# Antibody swaps against a DUF6456 domain

The antibody Fv studied here covers a largely helical surface of a DUF6456 domain-containing protein from Hyphomicrobiales, where nonpolar and charged side chains lie beside a loop bearing a lysine and a glutamate. All structures and binding effects below are computed, not measured.

Target: MASRGVLDPAQVAAADRFRALFEAMGGKGAGAIDYGRERVDGGKAREPITERQMNAGRELARCRDLLGARLYGLVCAVCGEGYALHEVAGKEKRARLVAADMLRMGLDDLAAMWRLATRR

Starting design: VH: EVQLVQSGAEVKKPGSSVKVSCKASGYIFLWHDISWVRQAPGQGLEWMGEINAITGLVYYAQKFQGRVTITADESTSTAYMELSSLRSEDTAVYYCARSMRGSPWAFDYWGQGTLVTVSS VL: NFMLTQPHSVSESPGKTVTISCTRSSGSIRSNTVQWYQQRPGSAPTTVIYRYNERLSGVPDRFSGSIDSSSNSASLTISGLKTEDEADYYCQSYDSDVKEDVFGGGTKLTVL

H: and L: mark the binder's heavy and light chains, and target residues have no prefix. Numbering is sequential along each chain. Every step is compared with the reference, the best design so far.

## Step 1: L:Y94->W

Problem: L:Y94 in CDR-L3 rests against K91. What does a larger ring do?

Solution: Predicted binding is weaker, and the starting design remains the reference. The variant cannot be placed reliably on the target. Tryptophan may be hard to accommodate in this version of the interface.

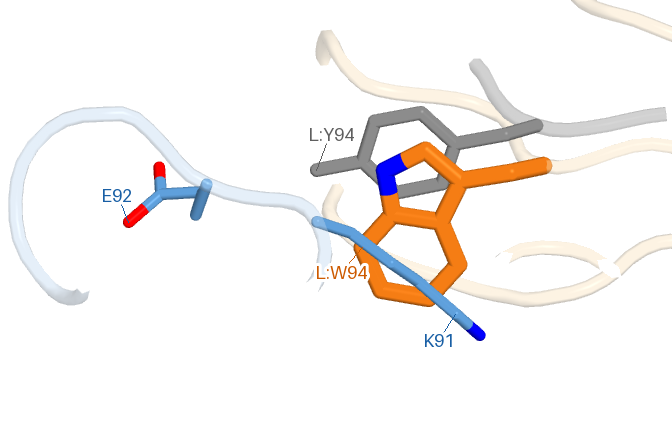
L:Y94->W near K91 and E92, with the old side chain gray, the new one orange and target residues blue. Throughout, dashed lines are the polar contacts of just the one model drawn; some don't hold up in repeat predictions, and the text doesn't count them.

## Step 2: H:D33->N, H:E50->K, H:I54->V, H:Y59->F

Problem: H:D33 in CDR-H1 grazes V88 and G90. In CDR-H2, H:E50 forms a salt bridge with K91, H:I54 meets R70, L74 and M102, and H:Y59 hydrogen-bonds to E92. How do these swaps fare together?

Solution: They are expected to hurt and are dropped. No dependable complex emerges. Lysine could repel K91, and phenylalanine lacks a hydroxyl for E92, but neither effect is isolated.

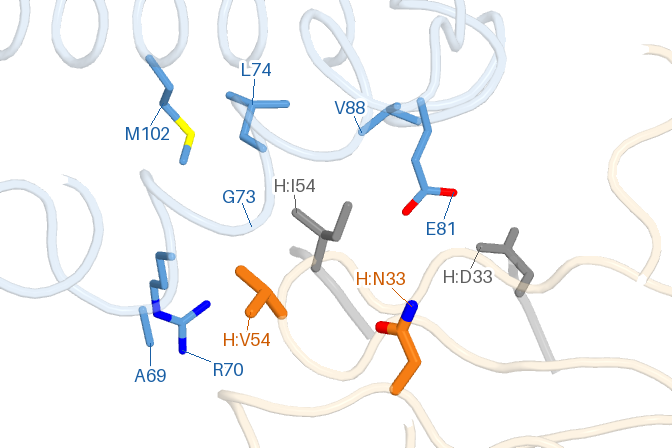
H:I54->V and H:D33->N with R70, L74, V88 and M102.

## Step 3: H:W31->Y

Problem: H:W31 in CDR-H1 lies against C76, A77, E81 and Y83 and hydrogen-bonds to the G73 backbone. What happens with tyrosine?

Solution: Predicted binding is much stronger, making this the reference. Tyrosine loses the G73 bond but keeps the other contacts, while H:R101 gains contact with E87. The smaller ring may let neighboring loops settle differently, though the contacts do not fully explain so large a gain.

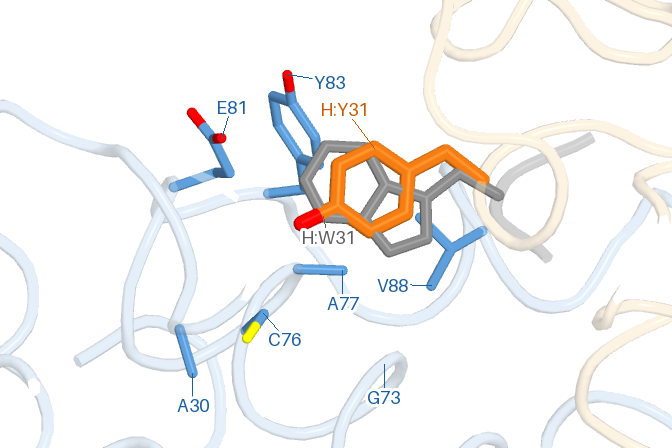
H:W31->Y beside G73, C76, A77, E81 and Y83.

## Step 4: H:D33->L, H:A53->G, H:G56->N, L:D101->M

Problem: H:D33 brushes G90, H:A53 and H:G56 in CDR-H2 just reach R70, and L:D101 in CDR-L3 forms a salt bridge with K91. What follows from replacing them?

Solution: The set is expected to hurt greatly, so the reference stays. Its modelled placement is uncertain. Losing the charge that pairs with K91 is one plausible cause.

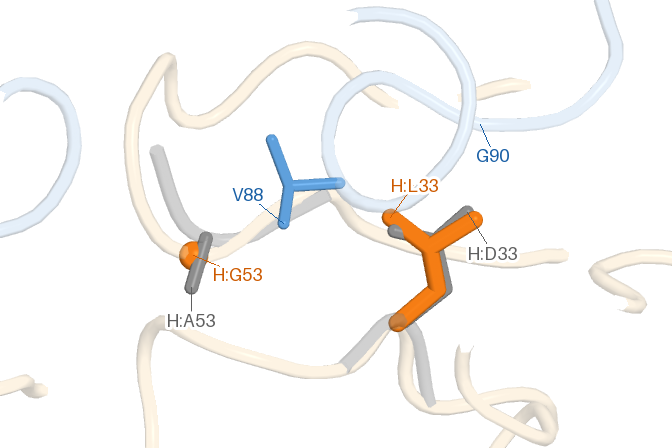
H:D33->L and H:A53->G, laid onto the earlier design's pose, with V88 and G90.

## Step 5: H:T55->I, H:G56->Q, H:L57->V, L:K99->N

Problem: In CDR-H2, H:T55 meets R70, V98, A99 and M102, H:G56 skims R70, and H:L57 touches A95 and V98. L:K99 in CDR-L3 pairs with E92. Do the swaps help or hurt?

Solution: Predicted binding is far weaker, and none is kept. The new contacts are unclear. The lost salt bridge to E92 or a poorer fit against the helix could be responsible.

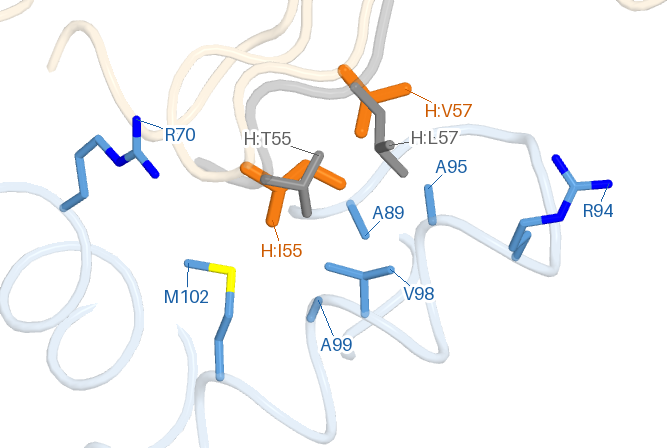
H:T55->I and H:L57->V with R70, A95, V98, A99 and M102.

## Step 6: H:I54->L

Problem: H:I54 touches L74 and M102, and its backbone hydrogen-bonds to R70. Does moving a side-chain branch matter?

Solution: The swap is expected to hurt badly and is discarded. Leucine touches L74 and V88, but both it and H:T55 lose their backbone bonds to R70, and H:Y31 loses C76 and E81. Isoleucine's shape probably helps position the loop for R70.

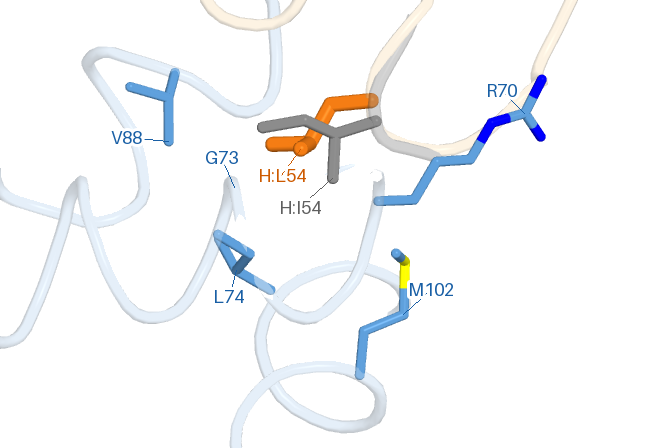
H:I54->L among R70, L74, V88 and M102.

## Step 7: H:N52->M, H:L57->G, H:Y59->S, L:D101->Y

Problem: H:N52 in CDR-H2 hydrogen-bonds to the backbones of V88 and A89. H:L57 touches A95 and V98, H:Y59 bonds to E92, and L:D101 pairs with K91. What is the combined effect?

Solution: Predicted binding is much weaker, leaving the reference unchanged. No trustworthy arrangement is found. The swaps likely strip away polar and nonpolar contacts at once.

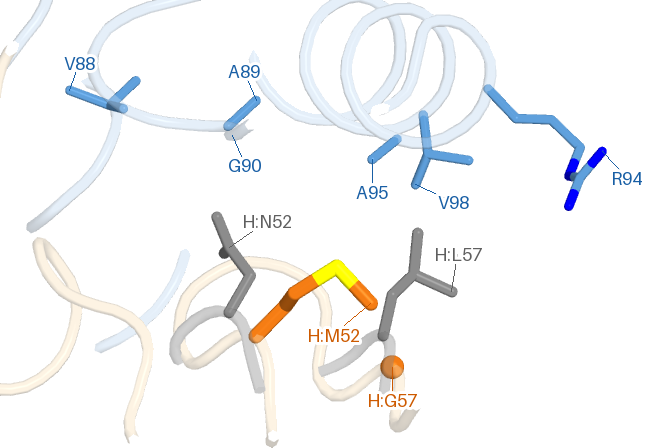
H:N52->M and H:L57->G near V88, A89, A95 and V98.

## Step 8: H:G102->S

Problem: H:G102 in CDR-H3 makes only glancing contact with E87. What does a small polar side chain do here?

Solution: It is expected to help, and the variant becomes the reference. Serine still only grazes E87, and H:Y31 loses C76, so the contacts do not explain the gain. Replacing glycine might make the loop less flexible.

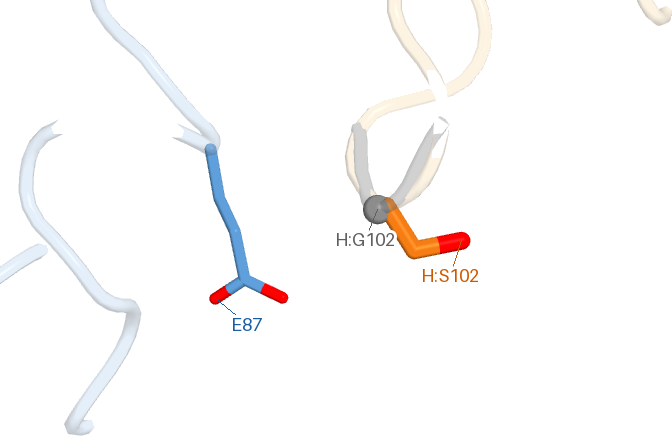
H:G102->S beside E87.

## Step 9: H:T55->Y

Problem: H:T55 sits against V98, A99 and M102, with its backbone bonded to R70. How does an aromatic residue fare?

Solution: Predicted binding is far weaker, so threonine stays. The variant has no reliable placement. The ring is probably too bulky for the space against this helix.

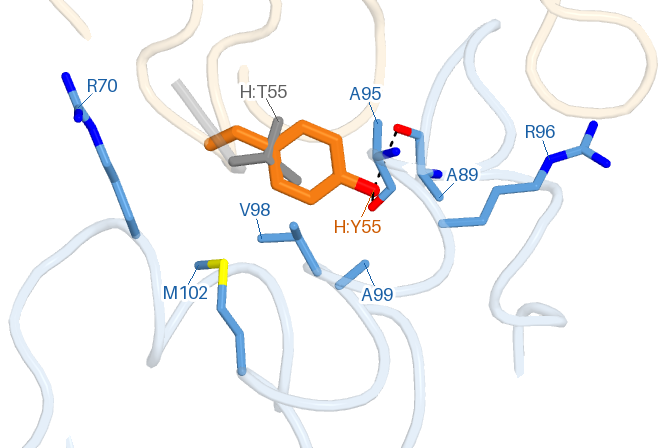
H:T55->Y with R70, A95, V98, A99 and M102.

## Step 10: H:Y31->W, H:D33->Q, H:T55->V, L:Y94->W

Problem: H:Y31 touches A77, E81 and Y83, and H:D33 grazes G90. H:T55 meets R70, V98, A99 and M102, while L:Y94 lies against K91. How does this combination compare?

Solution: Predicted binding is stronger, and all four swaps enter the reference. H:W31 regains C76 and the G73 bond and, along with H:I28, reaches A30. H:Q33 bonds to the V88 backbone as H:N52 loses that bond. H:V55 keeps threonine's contacts and adds A95, H:L57 loses V98, and L:W94 touches K91.

Glutamine's reach and valine's compact, nonpolar shape plausibly suit these sites, but no single swap can take the credit. Each tryptophan fares worse than tyrosine in an earlier comparison, so its effect may depend on its neighbors or be outweighed here.

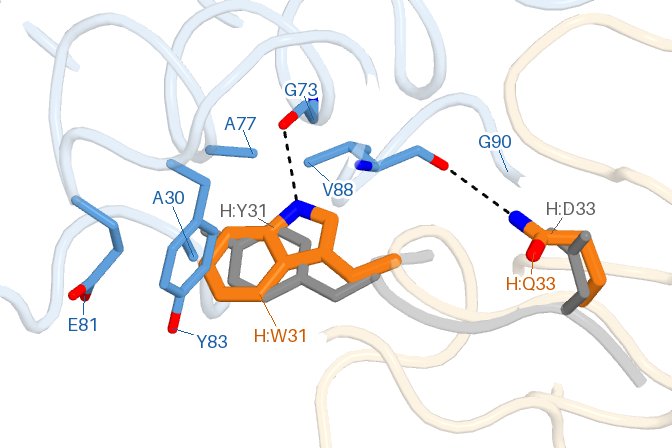
H:Y31->W and H:D33->Q with A30, G73, Y83, V88 and G90.

## Step 11: H:I54->P, H:L57->F, H:R101->Y, L:D101->N

Problem: H:I54 now meets R70, L74 and V88, and H:L57 touches A95. H:R101 in CDR-H3 hydrogen-bonds to Y83 and contacts E87, while L:D101 pairs with K91. What do the replacements do?

Solution: They are expected to hurt severely and are not kept. The complex is too uncertain to interpret. Proline may distort the backbone facing R70, and the charges near E87 and K91 may be missed.

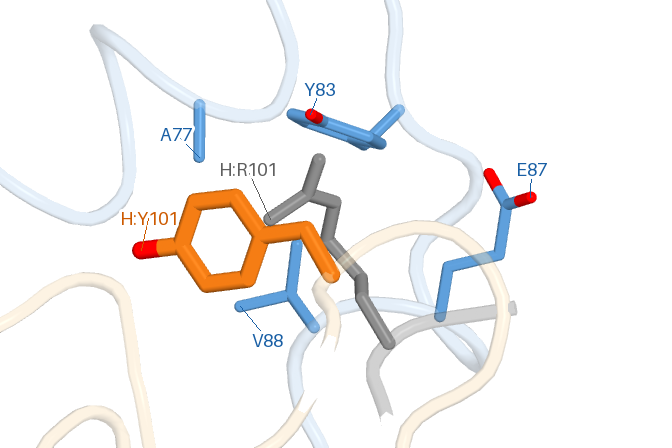
H:R101->Y with A77, Y83, E87 and V88.

## Step 12: H:L30->F, H:I54->V, H:G56->T, H:R101->F

Problem: H:L30 in CDR-H1 touches A69 and R70, H:I54 meets R70, L74 and V88, H:G56 brushes R70, and H:R101 contacts Y83 and E87. Which way does the prediction move?

Solution: Predicted binding is much weaker, and the reference holds. No clear binding position emerges. Crowding around R70 or loss of the Y83 hydrogen bond could contribute.

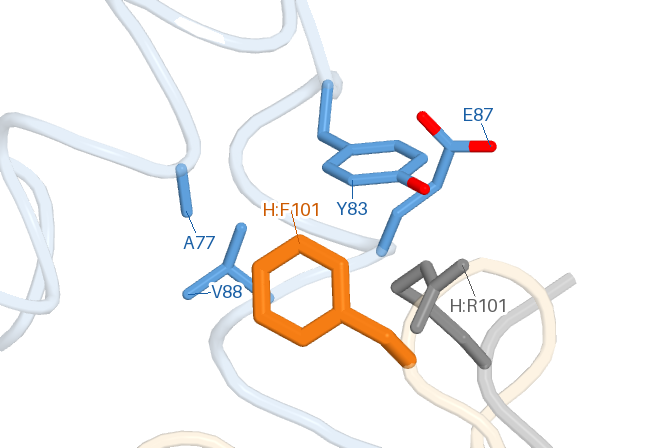
H:R101->F with A77, Y83, E87 and V88.

## Step 13: H:W31->R

Problem: H:W31 covers A30, C76, A77, E81 and Y83 and bonds to the G73 backbone. What does a positive side chain do here?

Solution: It is expected to hurt greatly, so tryptophan stays. Arginine's contacts cannot be assigned reliably. Despite the acidic E81, this patch appears to favor an aromatic face, which both tyrosine and tryptophan supply.

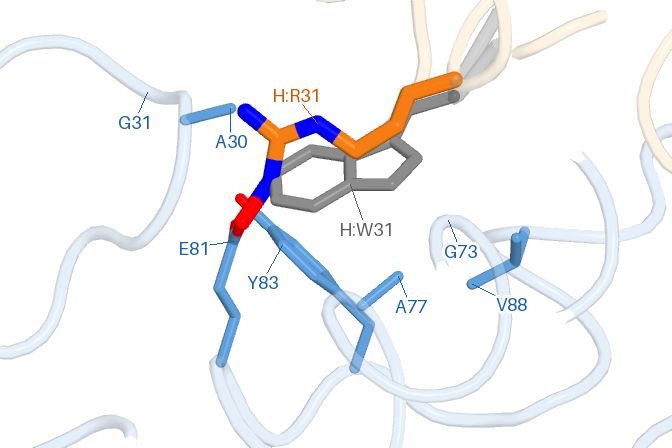
H:W31->R near A30, G73, A77, E81 and Y83.

## Step 14: H:I28->Y

Problem: H:I28 in CDR-H1 touches A30. What changes with tyrosine?

Solution: Predicted binding is about the same, and the reference keeps isoleucine. Tyrosine retains A30 and adds G73, which suggests that extra contact here is worth little.

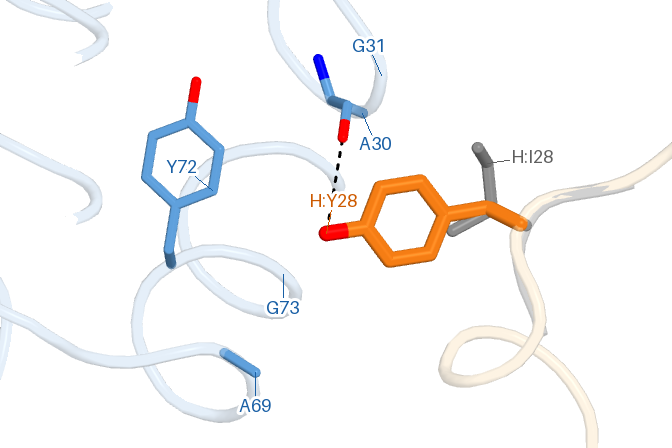
H:I28->Y near A30, Y72 and G73.

## Step 15: L:D101->K

Problem: L:D101 forms a salt bridge with K91. What does reversing its charge do?

Solution: Predicted binding is far weaker, and the swap is dropped. No credible complex is modelled. The likely cause is that attraction to K91 turns into repulsion.

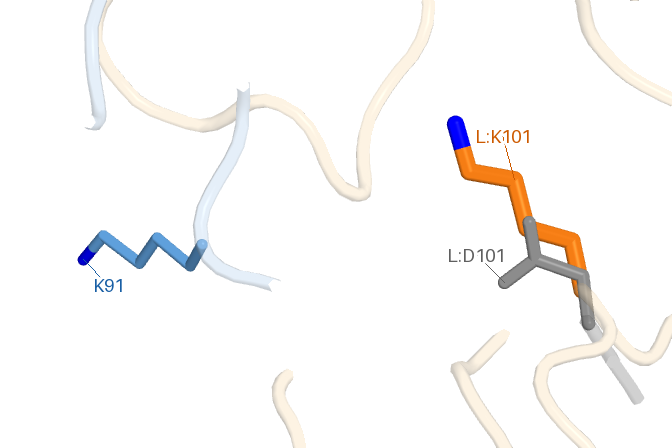
L:D101->K beside K91.

## The resulting design and what the target wants

The best design overall comes from step 10, with predicted binding far stronger than at the start. It carries H:D33->Q, H:T55->V, H:G102->S and L:Y94->W, with H:W31 back as it began.

Final design: VH: EVQLVQSGAEVKKPGSSVKVSCKASGYIFLWHQISWVRQAPGQGLEWMGEINAIVGLVYYAQKFQGRVTITADESTSTAYMELSSLRSEDTAVYYCARSMRSSPWAFDYWGQGTLVTVSS VL: NFMLTQPHSVSESPGKTVTISCTRSSGSIRSNTVQWYQQRPGSAPTTVIYRYNERLSGVPDRFSGSIDSSSNSASLTISGLKTEDEADYYCQSWDSDVKEDVFGGGTKLTVL

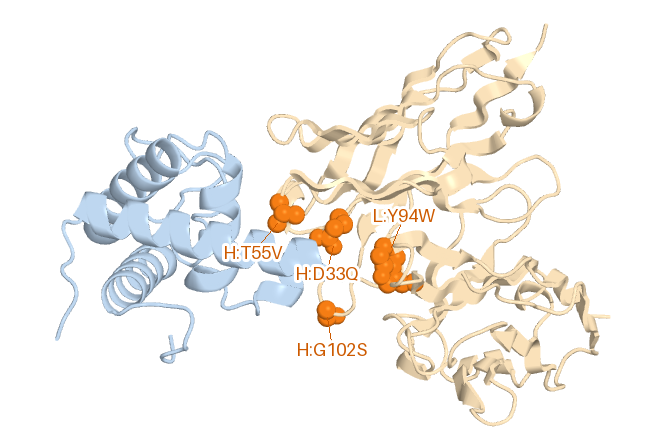
The whole final complex, with the target pale blue, the binder pale orange and side chains that differ from the start as orange spheres.

The predictions favor complementary charges at the target's loop. Acidic H:E50 and L:D101 pair with K91, which also lies against H:P104, H:W105 and L:W94, while L:K99 and H:Y59 engage E92. Of these charges, only L:D101 is tested alone.

Against the helices, they favor an aromatic residue at H:31, isoleucine at H:54, and compact threonine or valine at H:55, with the CDR-H2 backbone bonded to R70. Serine is preferred to glycine at H:102. Glutamine at H:33 and arginine at H:101 supply hydrogen bonds to V88 and Y83, though their separate worth is untested.

The swaps to avoid, on these predictions, are a positive charge at L:101 or H:31, a bulky ring at H:55, and even the modest change to leucine at H:54.